Reading an antibody interface on a Bacillus DUF47 protein

An arginine projects from a helical stretch of this target, a DUF47 family protein from Bacillus, offering a binder both a positive charge and a long side chain to lean against. The mutants below varied an antibody Fv at the site around it. All the structures and binding effects described here were computed, and none was measured.

Target sequence: MDDVVKMNQFLESDLRMAIVEVICIEELARMLVRAVHEGDSERAENAIRDIRKSHNELNRLRENKRKFSDAMKIMEQSQSLTELIEKLERMF

Starting Fv: VH: EVQLVQSGAEVKKPGSSVKVSCKASGYTFTDYYMHWVRQAPGQGLEWIGEIVPYDGSTKYNQKFKDRATLTVDKSTSTAYMELSSLRSEDTAVYYCAREFPGPSELIIDVWGQGTLVTVSS VL: DIQMTQSPSSVSASVGDRVTITCKASQSIYPLLAWYQQKPGKSPKLLIYKANILHSGVPSRFSDSGSGTDFTLTISSLQPEDFATYFCQQTRNLPFTFGGGTKVEIK

This is the structural model for those sequences.
Amino acid sequence: MDDVVKMNQFLESDLRMAIVEVICIEELARMLVRAVHEGDSERAENAIRDIRKSHNELNRLRENKRKFSDAMKIMEQSQSLTELIEKLERMF
Amino acid sequence: EVQLVQSGAEVKKPGSSVKVSCKASGYTFTDYYMHWVRQAPGQGLEWIGEIVPYDGSTKYNQKFKDRATLTVDKSTSTAYMELSSLRSEDTAVYYCAREFPGPSELIIDVWGQGTLVTVSS
Amino acid sequence: DIQMTQSPSSVSASVGDRVTITCKASQSIYPLLAWYQQKPGKSPKLLIYKANILHSGVPSRFSDSGSGTDFTLTISSLQPEDFATYFCQQTRNLPFTFGGGTKVEIK
Repeated sequence: MDDVVKMNQFLESDLRMAIVEVICIEELARMLVRAVHEGDSERAENAIRDIRKSHNELNRLRENKRKFSDAMKIMEQSQSLTELIEKLERMF
Repeated sequence: EVQLVQSGAEVKKPGSSVKVSCKASGYTFTDYYMHWVRQAPGQGLEWIGEIVPYDGSTKYNQKFKDRATLTVDKSTSTAYMELSSLRSEDTAVYYCAREFPGPSELIIDVWGQGTLVTVSS
Repeated sequence: DIQMTQSPSSVSASVGDRVTITCKASQSIYPLLAWYQQKPGKSPKLLIYKANILHSGVPSRFSDSGSGTDFTLTISSLQPEDFATYFCQQTRNLPFTFGGGTKVEIK
């Protein structure tokens, strides 16, 4: 099973983008904690919103890996080109 | 010692192509991304593209997508940038630069010495 | 593409002066910003990455402060070896984009 710690959740072509979003979440979480301690509600809300955006992007990148894995299973299980095309069209 | 050593200066005519090499040493070539960046005389820096040596995947600045080709030779730890259909505005110093893709950091820490490409009629 | 606007384009200063250079991004990029120093005829040298982390061997007189789009490189006490061009780079999105540069000249 792919693991977040090893970044195995992502296609190689997506790996740089995923690392960027992880970096953003780590820094935004630190900013959020500081904003809470300082009572800066506006900065806290901005950090929460930006964390949501980065998390959504990570989910999109994980979905790319999942879609690729599913397509590979269908290719392995399909016995004809016609069957392959029909299965891939239903995934969509 | 980590080094990126680039091929020598080139003078080219408009319409031709150039291929610049970047030989890496002192580190595991396939653990790092490679970027190509150019700098026209007296101008700022412009990103051309990246290549992931591990699997050869590439991403290009849309400005260069039809003319630039990035490749690697893993056996010689060498990256290449080819730019076709050269114009006078392609006159620049071309740099390779490596990027470390850590789990929580991305660091572009080593640049090649640069390769001057002059395009003149 | 994310546009990086850097100012000033040049500054004349004396040894010991405090120098500030600003970069502004067209959208939020924090903390994915780097600063470089480039001397004539040389390749860029990394100073700061991830907005506020000094690269190994960079003197502590270099620092950054910034928020989502606005970043400031500060040289707290200018030294003779700081005579160079400085530029920022956003590393949030591809294509990477760079500020136009700031030439620091000794008066």

Numbering runs sequentially along each chain rather than following an antibody scheme. In the starting model, that arginine, target Arg16, lay against heavy-chain Tyr33 and Leu106 and light-chain Phe96, and formed a salt bridge with heavy-chain Glu99. The light-chain loops extended the site over target Val20, Ile23 and Glu27. This design served as the first running best.

Mutant 1. Heavy-chain S104K with light-chain R92N ranked far lower than the start. Light-chain Arg92 had rested on target Val20 and Cys24 and paired with Glu21, whereas heavy-chain Ser104 only grazed target Ile23 and Glu26. Asparagine lacks arginine's reach and charge, a plausible cost, but the mutant could not be placed reliably on the target and the two effects could not be separated.

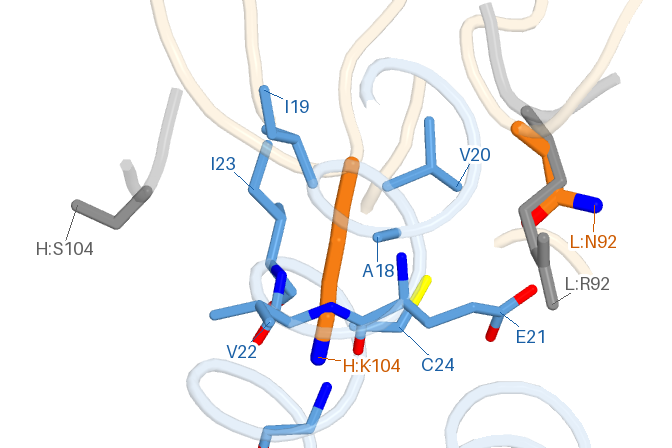
Heavy-chain S104K and light-chain R92N are laid onto the earlier pose near target Val20, Glu21, Ile23 and Cys24, with old side chains gray, new ones orange and target residues blue. Here and below, any dashes link polar atoms that lie close in one sampled model; the description keeps to bonds found in a majority of the models.

Mutant 2. With heavy-chain G102F and S104W together, computed binding went down. Both original residues sat in CDR-H3 and made only glancing contact, Gly102 with target Ile19 and Ser104 with target Ile23 and Glu26. Two large rings may have been hard for the loop to accommodate, though no dependable pose emerged to show it.

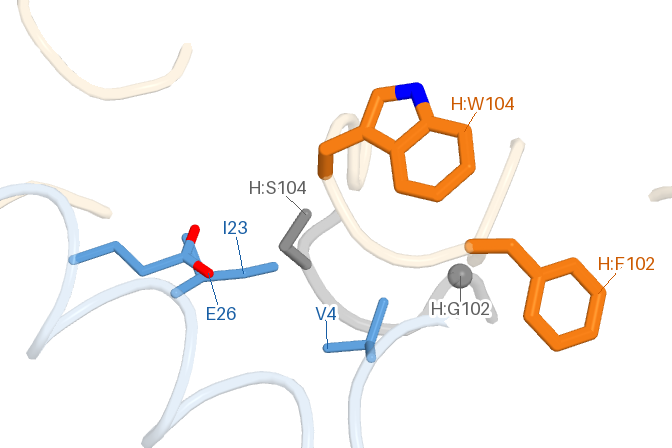
Heavy-chain G102F and S104W are shown with target Val4, Ile23 and Glu26.

Mutant 3. Heavy-chain S104F alone was disfavored by the calculation. It put a hydrophobic ring where a small hydroxyl had skimmed target Ile23 and the acidic Glu26. Phenylalanine apparently suited that spot poorly in this design, but its modelled position was too uncertain to say why.

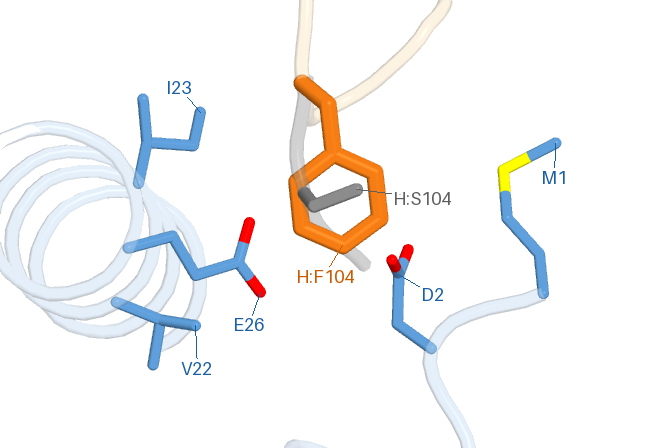
Heavy-chain S104F appears with target Val22, Ile23 and Glu26.

Mutant 4. Combining heavy-chain Y33R and L106V gave a poorer predicted binder. Tyr33, in CDR-H1, had leaned on target Arg16, while Leu106, in CDR-H3, spanned target Arg16, Ile19 and Val20. A new positive charge could repel the target arginine, and the shorter valine could leave a gap. Without a trustworthy pose, neither mutation could be singled out.

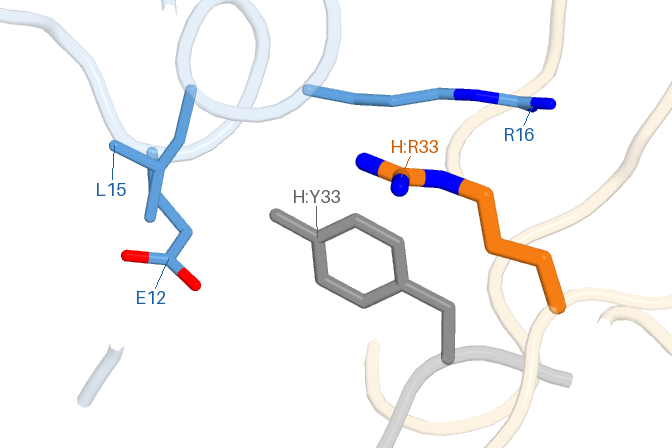
Heavy-chain Y33R is drawn with target Glu12, Leu15 and Arg16.

Mutant 5. Heavy-chain E99W ranked lower, leaving the start as the running best. The CDR-H3 glutamate had both touched target Arg16 and paired with its charge. Tryptophan's bulky, rigid ring may have fitted badly beside the arginine, although the model did not settle on a convincing arrangement.

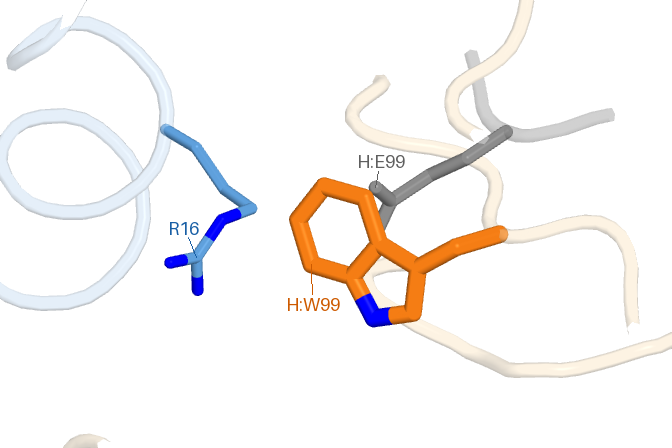
Heavy-chain E99W is shown beside target Arg16.

Mutant 6. Heavy-chain E99L with light-chain T91E ranked far higher, and both mutations were carried into the new running best. Heavy-chain Leu99 gave up the salt bridge and only brushed target Arg16. In CDR-L3, Thr91's backbone hydrogen bond to that arginine disappeared, and Glu91 merely grazed target Val20. However, Arg16 acquired other partners: a salt bridge from heavy-chain Glu50 and packing from light-chain Leu94. This rearrangement may have outweighed the losses, which included a hydrogen bond from heavy-chain Lys59 to the backbone of target Ser13. Neither mutation was tested alone, so the credit belonged to the pair.

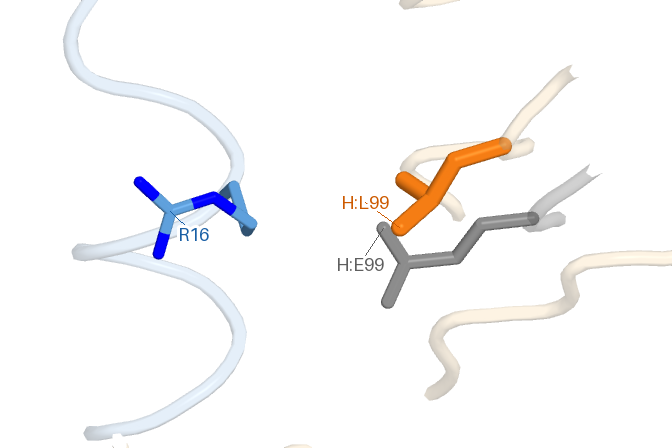
Heavy-chain E99L is shown beside target Arg16.

Mutant 7. Light-chain R92K sent computed binding sharply down, despite preserving the charge. Arginine at this CDR-L3 position had covered target Val20 and Cys24. The pose shifted, and lysine lay against target Arg16, putting like charges close together. Heavy-chain Glu50, Val52 and Ser104 also lost their respective contacts with target Arg16, Glu12 and Glu26. Arginine's length and broad, flat tip probably helped hold the binder in register.

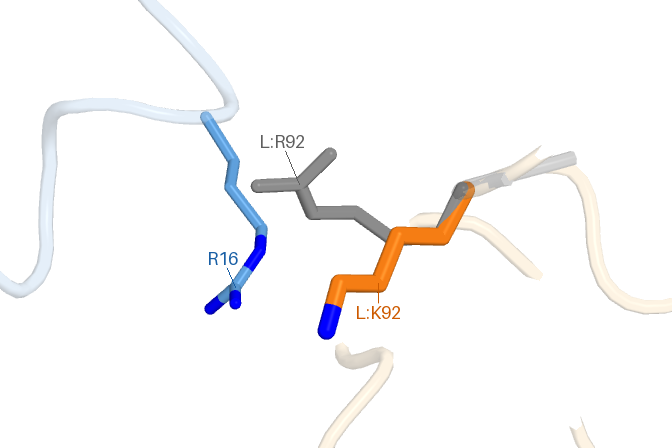
Light-chain R92K appears with target Arg16, the old binder laid onto the new pose.

Mutant 8. Heavy-chain P101I produced a better predicted binder and joined the running best. Proline had scarcely reached target Leu15 and Ile19 from CDR-H3. Isoleucine nestled against both, as well as Arg16, and made a backbone-to-backbone hydrogen bond with target Val5. Heavy-chain Leu99 also closed up against the arginine. Isoleucine offers a branched hydrophobic side chain and the backbone NH that proline lacks, and either could have helped.

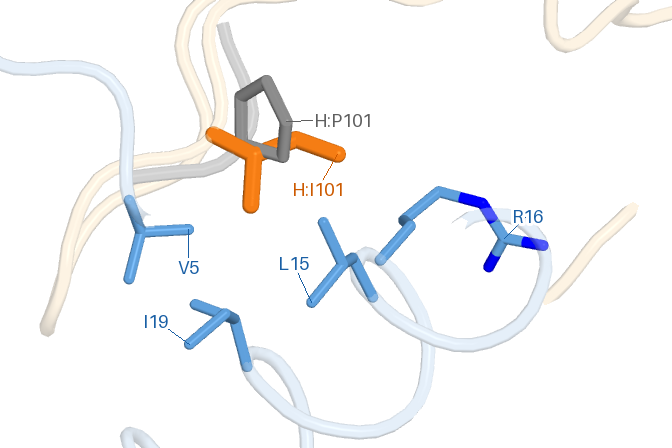
Heavy-chain P101I is drawn among target Val5, Leu15, Arg16 and Ile19.

Mutant 9. Heavy-chain V52Q was strongly disfavored by the calculation. In CDR-H2, valine had sat against target Glu12 and Ser13. Glutamine kept the Glu12 contact and added a hydrogen bond there, but let go of Ser13, and light-chain Lys50 lost its salt bridge to target Glu26. The new bond seemingly could not repay the cost of fitting a longer, polar side chain into valine's place.

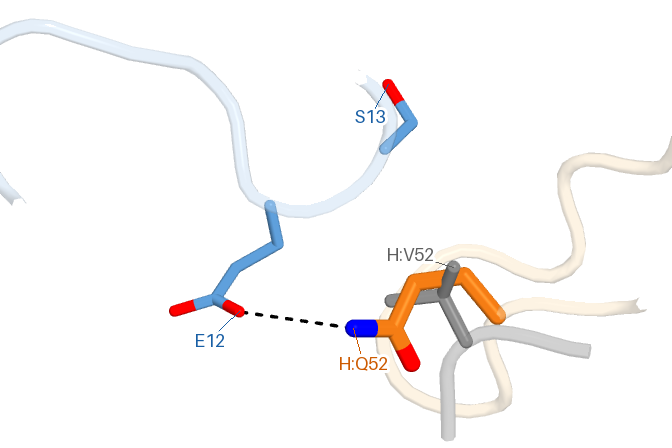
Heavy-chain V52Q is shown with target Glu12 and Ser13.

Mutant 10. Heavy-chain S104L left computed binding about level and was not kept. In the running best, serine hydrogen-bonded to target Glu26. Leucine instead lay against target Val22 and Glu26, while heavy-chain Leu106 reached target Ile23. The added packing appeared to roughly offset the missing bond.

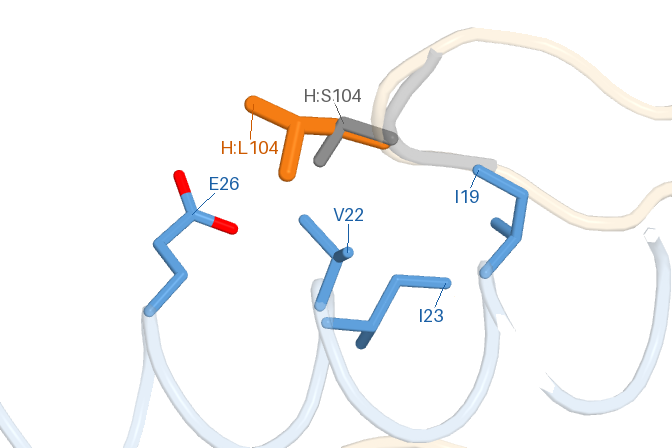
Heavy-chain S104L appears with target Ile19, Val22, Ile23 and Glu26.

Mutant 11. Heavy-chain Y32H plus light-chain L94W ranked below the running best. Histidine did not maintain the tyrosine's contact with target Val4, and tryptophan only skimmed target Arg16, where leucine had fitted closely. Heavy-chain Ile101 came away from target Ile19, and light-chain Lys50 lost its pairing with target Glu26. New contacts from light-chain Leu32 and Phe96, to target Val20 and Arg16 respectively, evidently did not compensate. Either mutation, or both, could have been responsible.

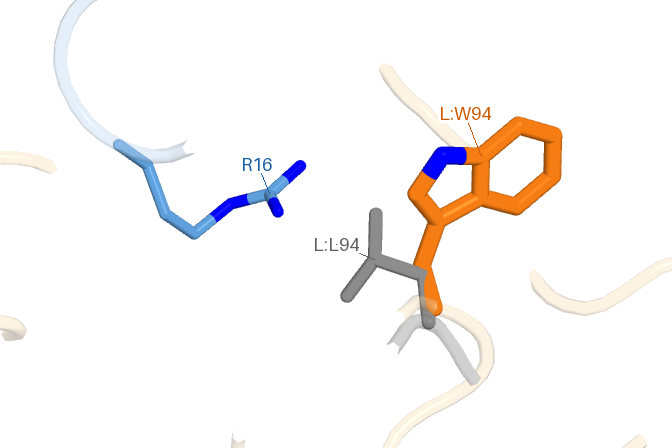
Light-chain L94W is shown beside target Arg16.

Mutant 12. Heavy-chain T30Y ranked about the same, so threonine stayed. This CDR-H1 residue had hardly touched target Glu12, and tyrosine found no lasting partner. Elsewhere, light-chain Leu32 gained contact with target Val20 while heavy-chain Tyr33 lost a hydrogen bond to the backbone of target Ser13. The position seemed too peripheral for the extra bulk to matter.

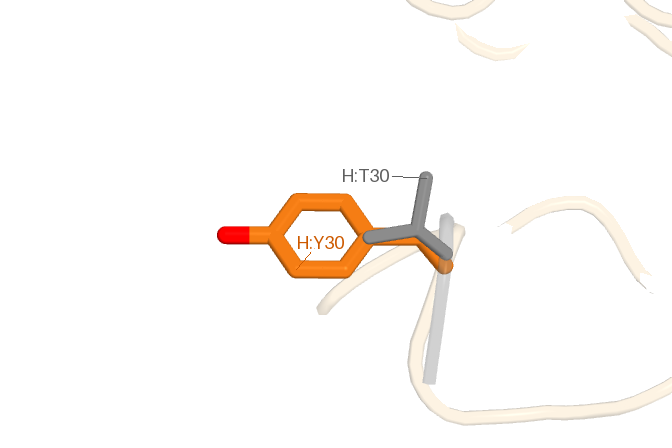
Heavy-chain T30Y is shown with no target residue near enough to draw.

Mutant 13. With heavy-chain F100Y and light-chain K50F, computed binding fell. Heavy-chain Phe100 had rested on target Asp3 and Val4, contacts that tyrosine did not hold. In CDR-L2, phenylalanine retained the lysine's contact with target Ile23 but could not form its salt bridge to Glu26. Heavy-chain Ser104 also lost its bond to that glutamate, and heavy-chain Leu106 left target Ile19. Loosening at both ends of the site may explain the drop, though each mutation's share was unknown.

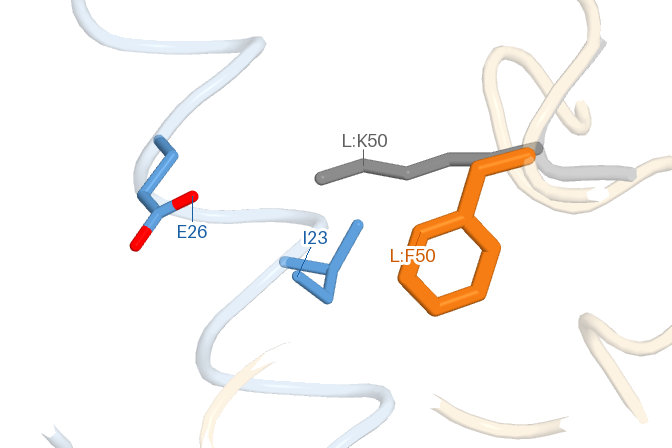
Light-chain K50F is drawn with target Ile23 and Glu26.

Mutant 14. Light-chain K50H was neither favored nor disfavored by the calculation, and lysine was retained. Histidine stayed against target Ile23 without the salt bridge to Glu26. Heavy-chain Leu106 and light-chain Leu32 picked up target Ile23 and Val20 respectively, while heavy-chain Val52 lost target Ser13. The salt bridge therefore looked dispensable, at least when nearby packing increased.

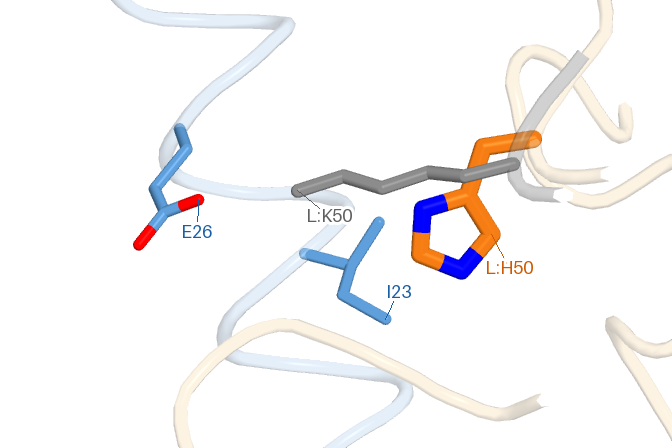
Light-chain K50H is drawn with target Ile23 and Glu26.

Mutant 15. Heavy-chain S104H gave a comparable predicted binder and left the running best unchanged. Histidine hydrogen-bonded to target Glu26 as serine had, apparently doing the same job with a larger side chain.

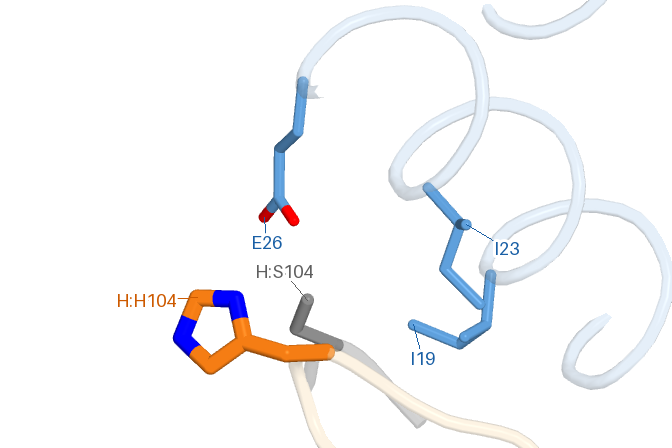
Heavy-chain S104H appears with target Ile19, Ile23 and Glu26.

The overall best was mutant 8, carrying heavy-chain E99L and P101I and light-chain T91E. It ranked far higher than the start, and its interface was predicted with confidence.

Final Fv: VH: EVQLVQSGAEVKKPGSSVKVSCKASGYTFTDYYMHWVRQAPGQGLEWIGEIVPYDGSTKYNQKFKDRATLTVDKSTSTAYMELSSLRSEDTAVYYCARLFIGPSELIIDVWGQGTLVTVSS VL: DIQMTQSPSSVSASVGDRVTITCKASQSIYPLLAWYQQKPGKSPKLLIYKANILHSGVPSRFSDSGSGTDFTLTISSLQPEDFATYFCQQERNLPFTFGGGTKVEIK

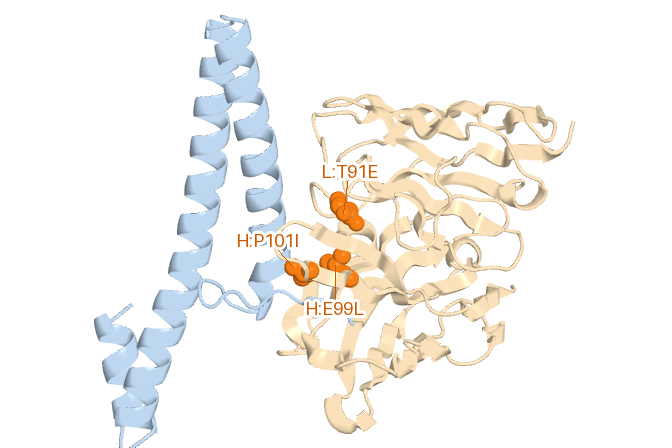
The whole final complex is shown with the target pale blue, the binder pale orange and the side chains that differ from the start as orange spheres.

Taken together, the predictions favored surrounding target Arg16 with aromatic and aliphatic side chains plus an acidic partner. Heavy-chain Tyr33, Leu99, Ile101 and Leu106 and light-chain Leu94 supplied the packing, and heavy-chain Glu50 the charge, with Tyr33 also hydrogen-bonding to the target backbone. Heavy-chain Leu99 was favored in company with light-chain Glu91, so the two are best treated as a pair.

Around that center, the calculation preferred a branched hydrophobic residue at heavy-chain 101 to reach target Leu15 and Ile19, a compact valine at heavy-chain 52 against target Glu12 and Ser13, and arginine at light-chain 92 across target Val20, Glu21 and Cys24. The rings of heavy-chain Tyr32 and Phe100 covered the target loop around Val4. The edge near target Glu26 was more tolerant, accepting serine, leucine or histidine at heavy-chain 104 and lysine or histidine at light-chain 50.

The predictions argued most strongly against lysine at light-chain 92 and glutamine at heavy-chain 52. In the starting design, they also disfavored tryptophan at heavy-chain 99 and phenylalanine at heavy-chain 104.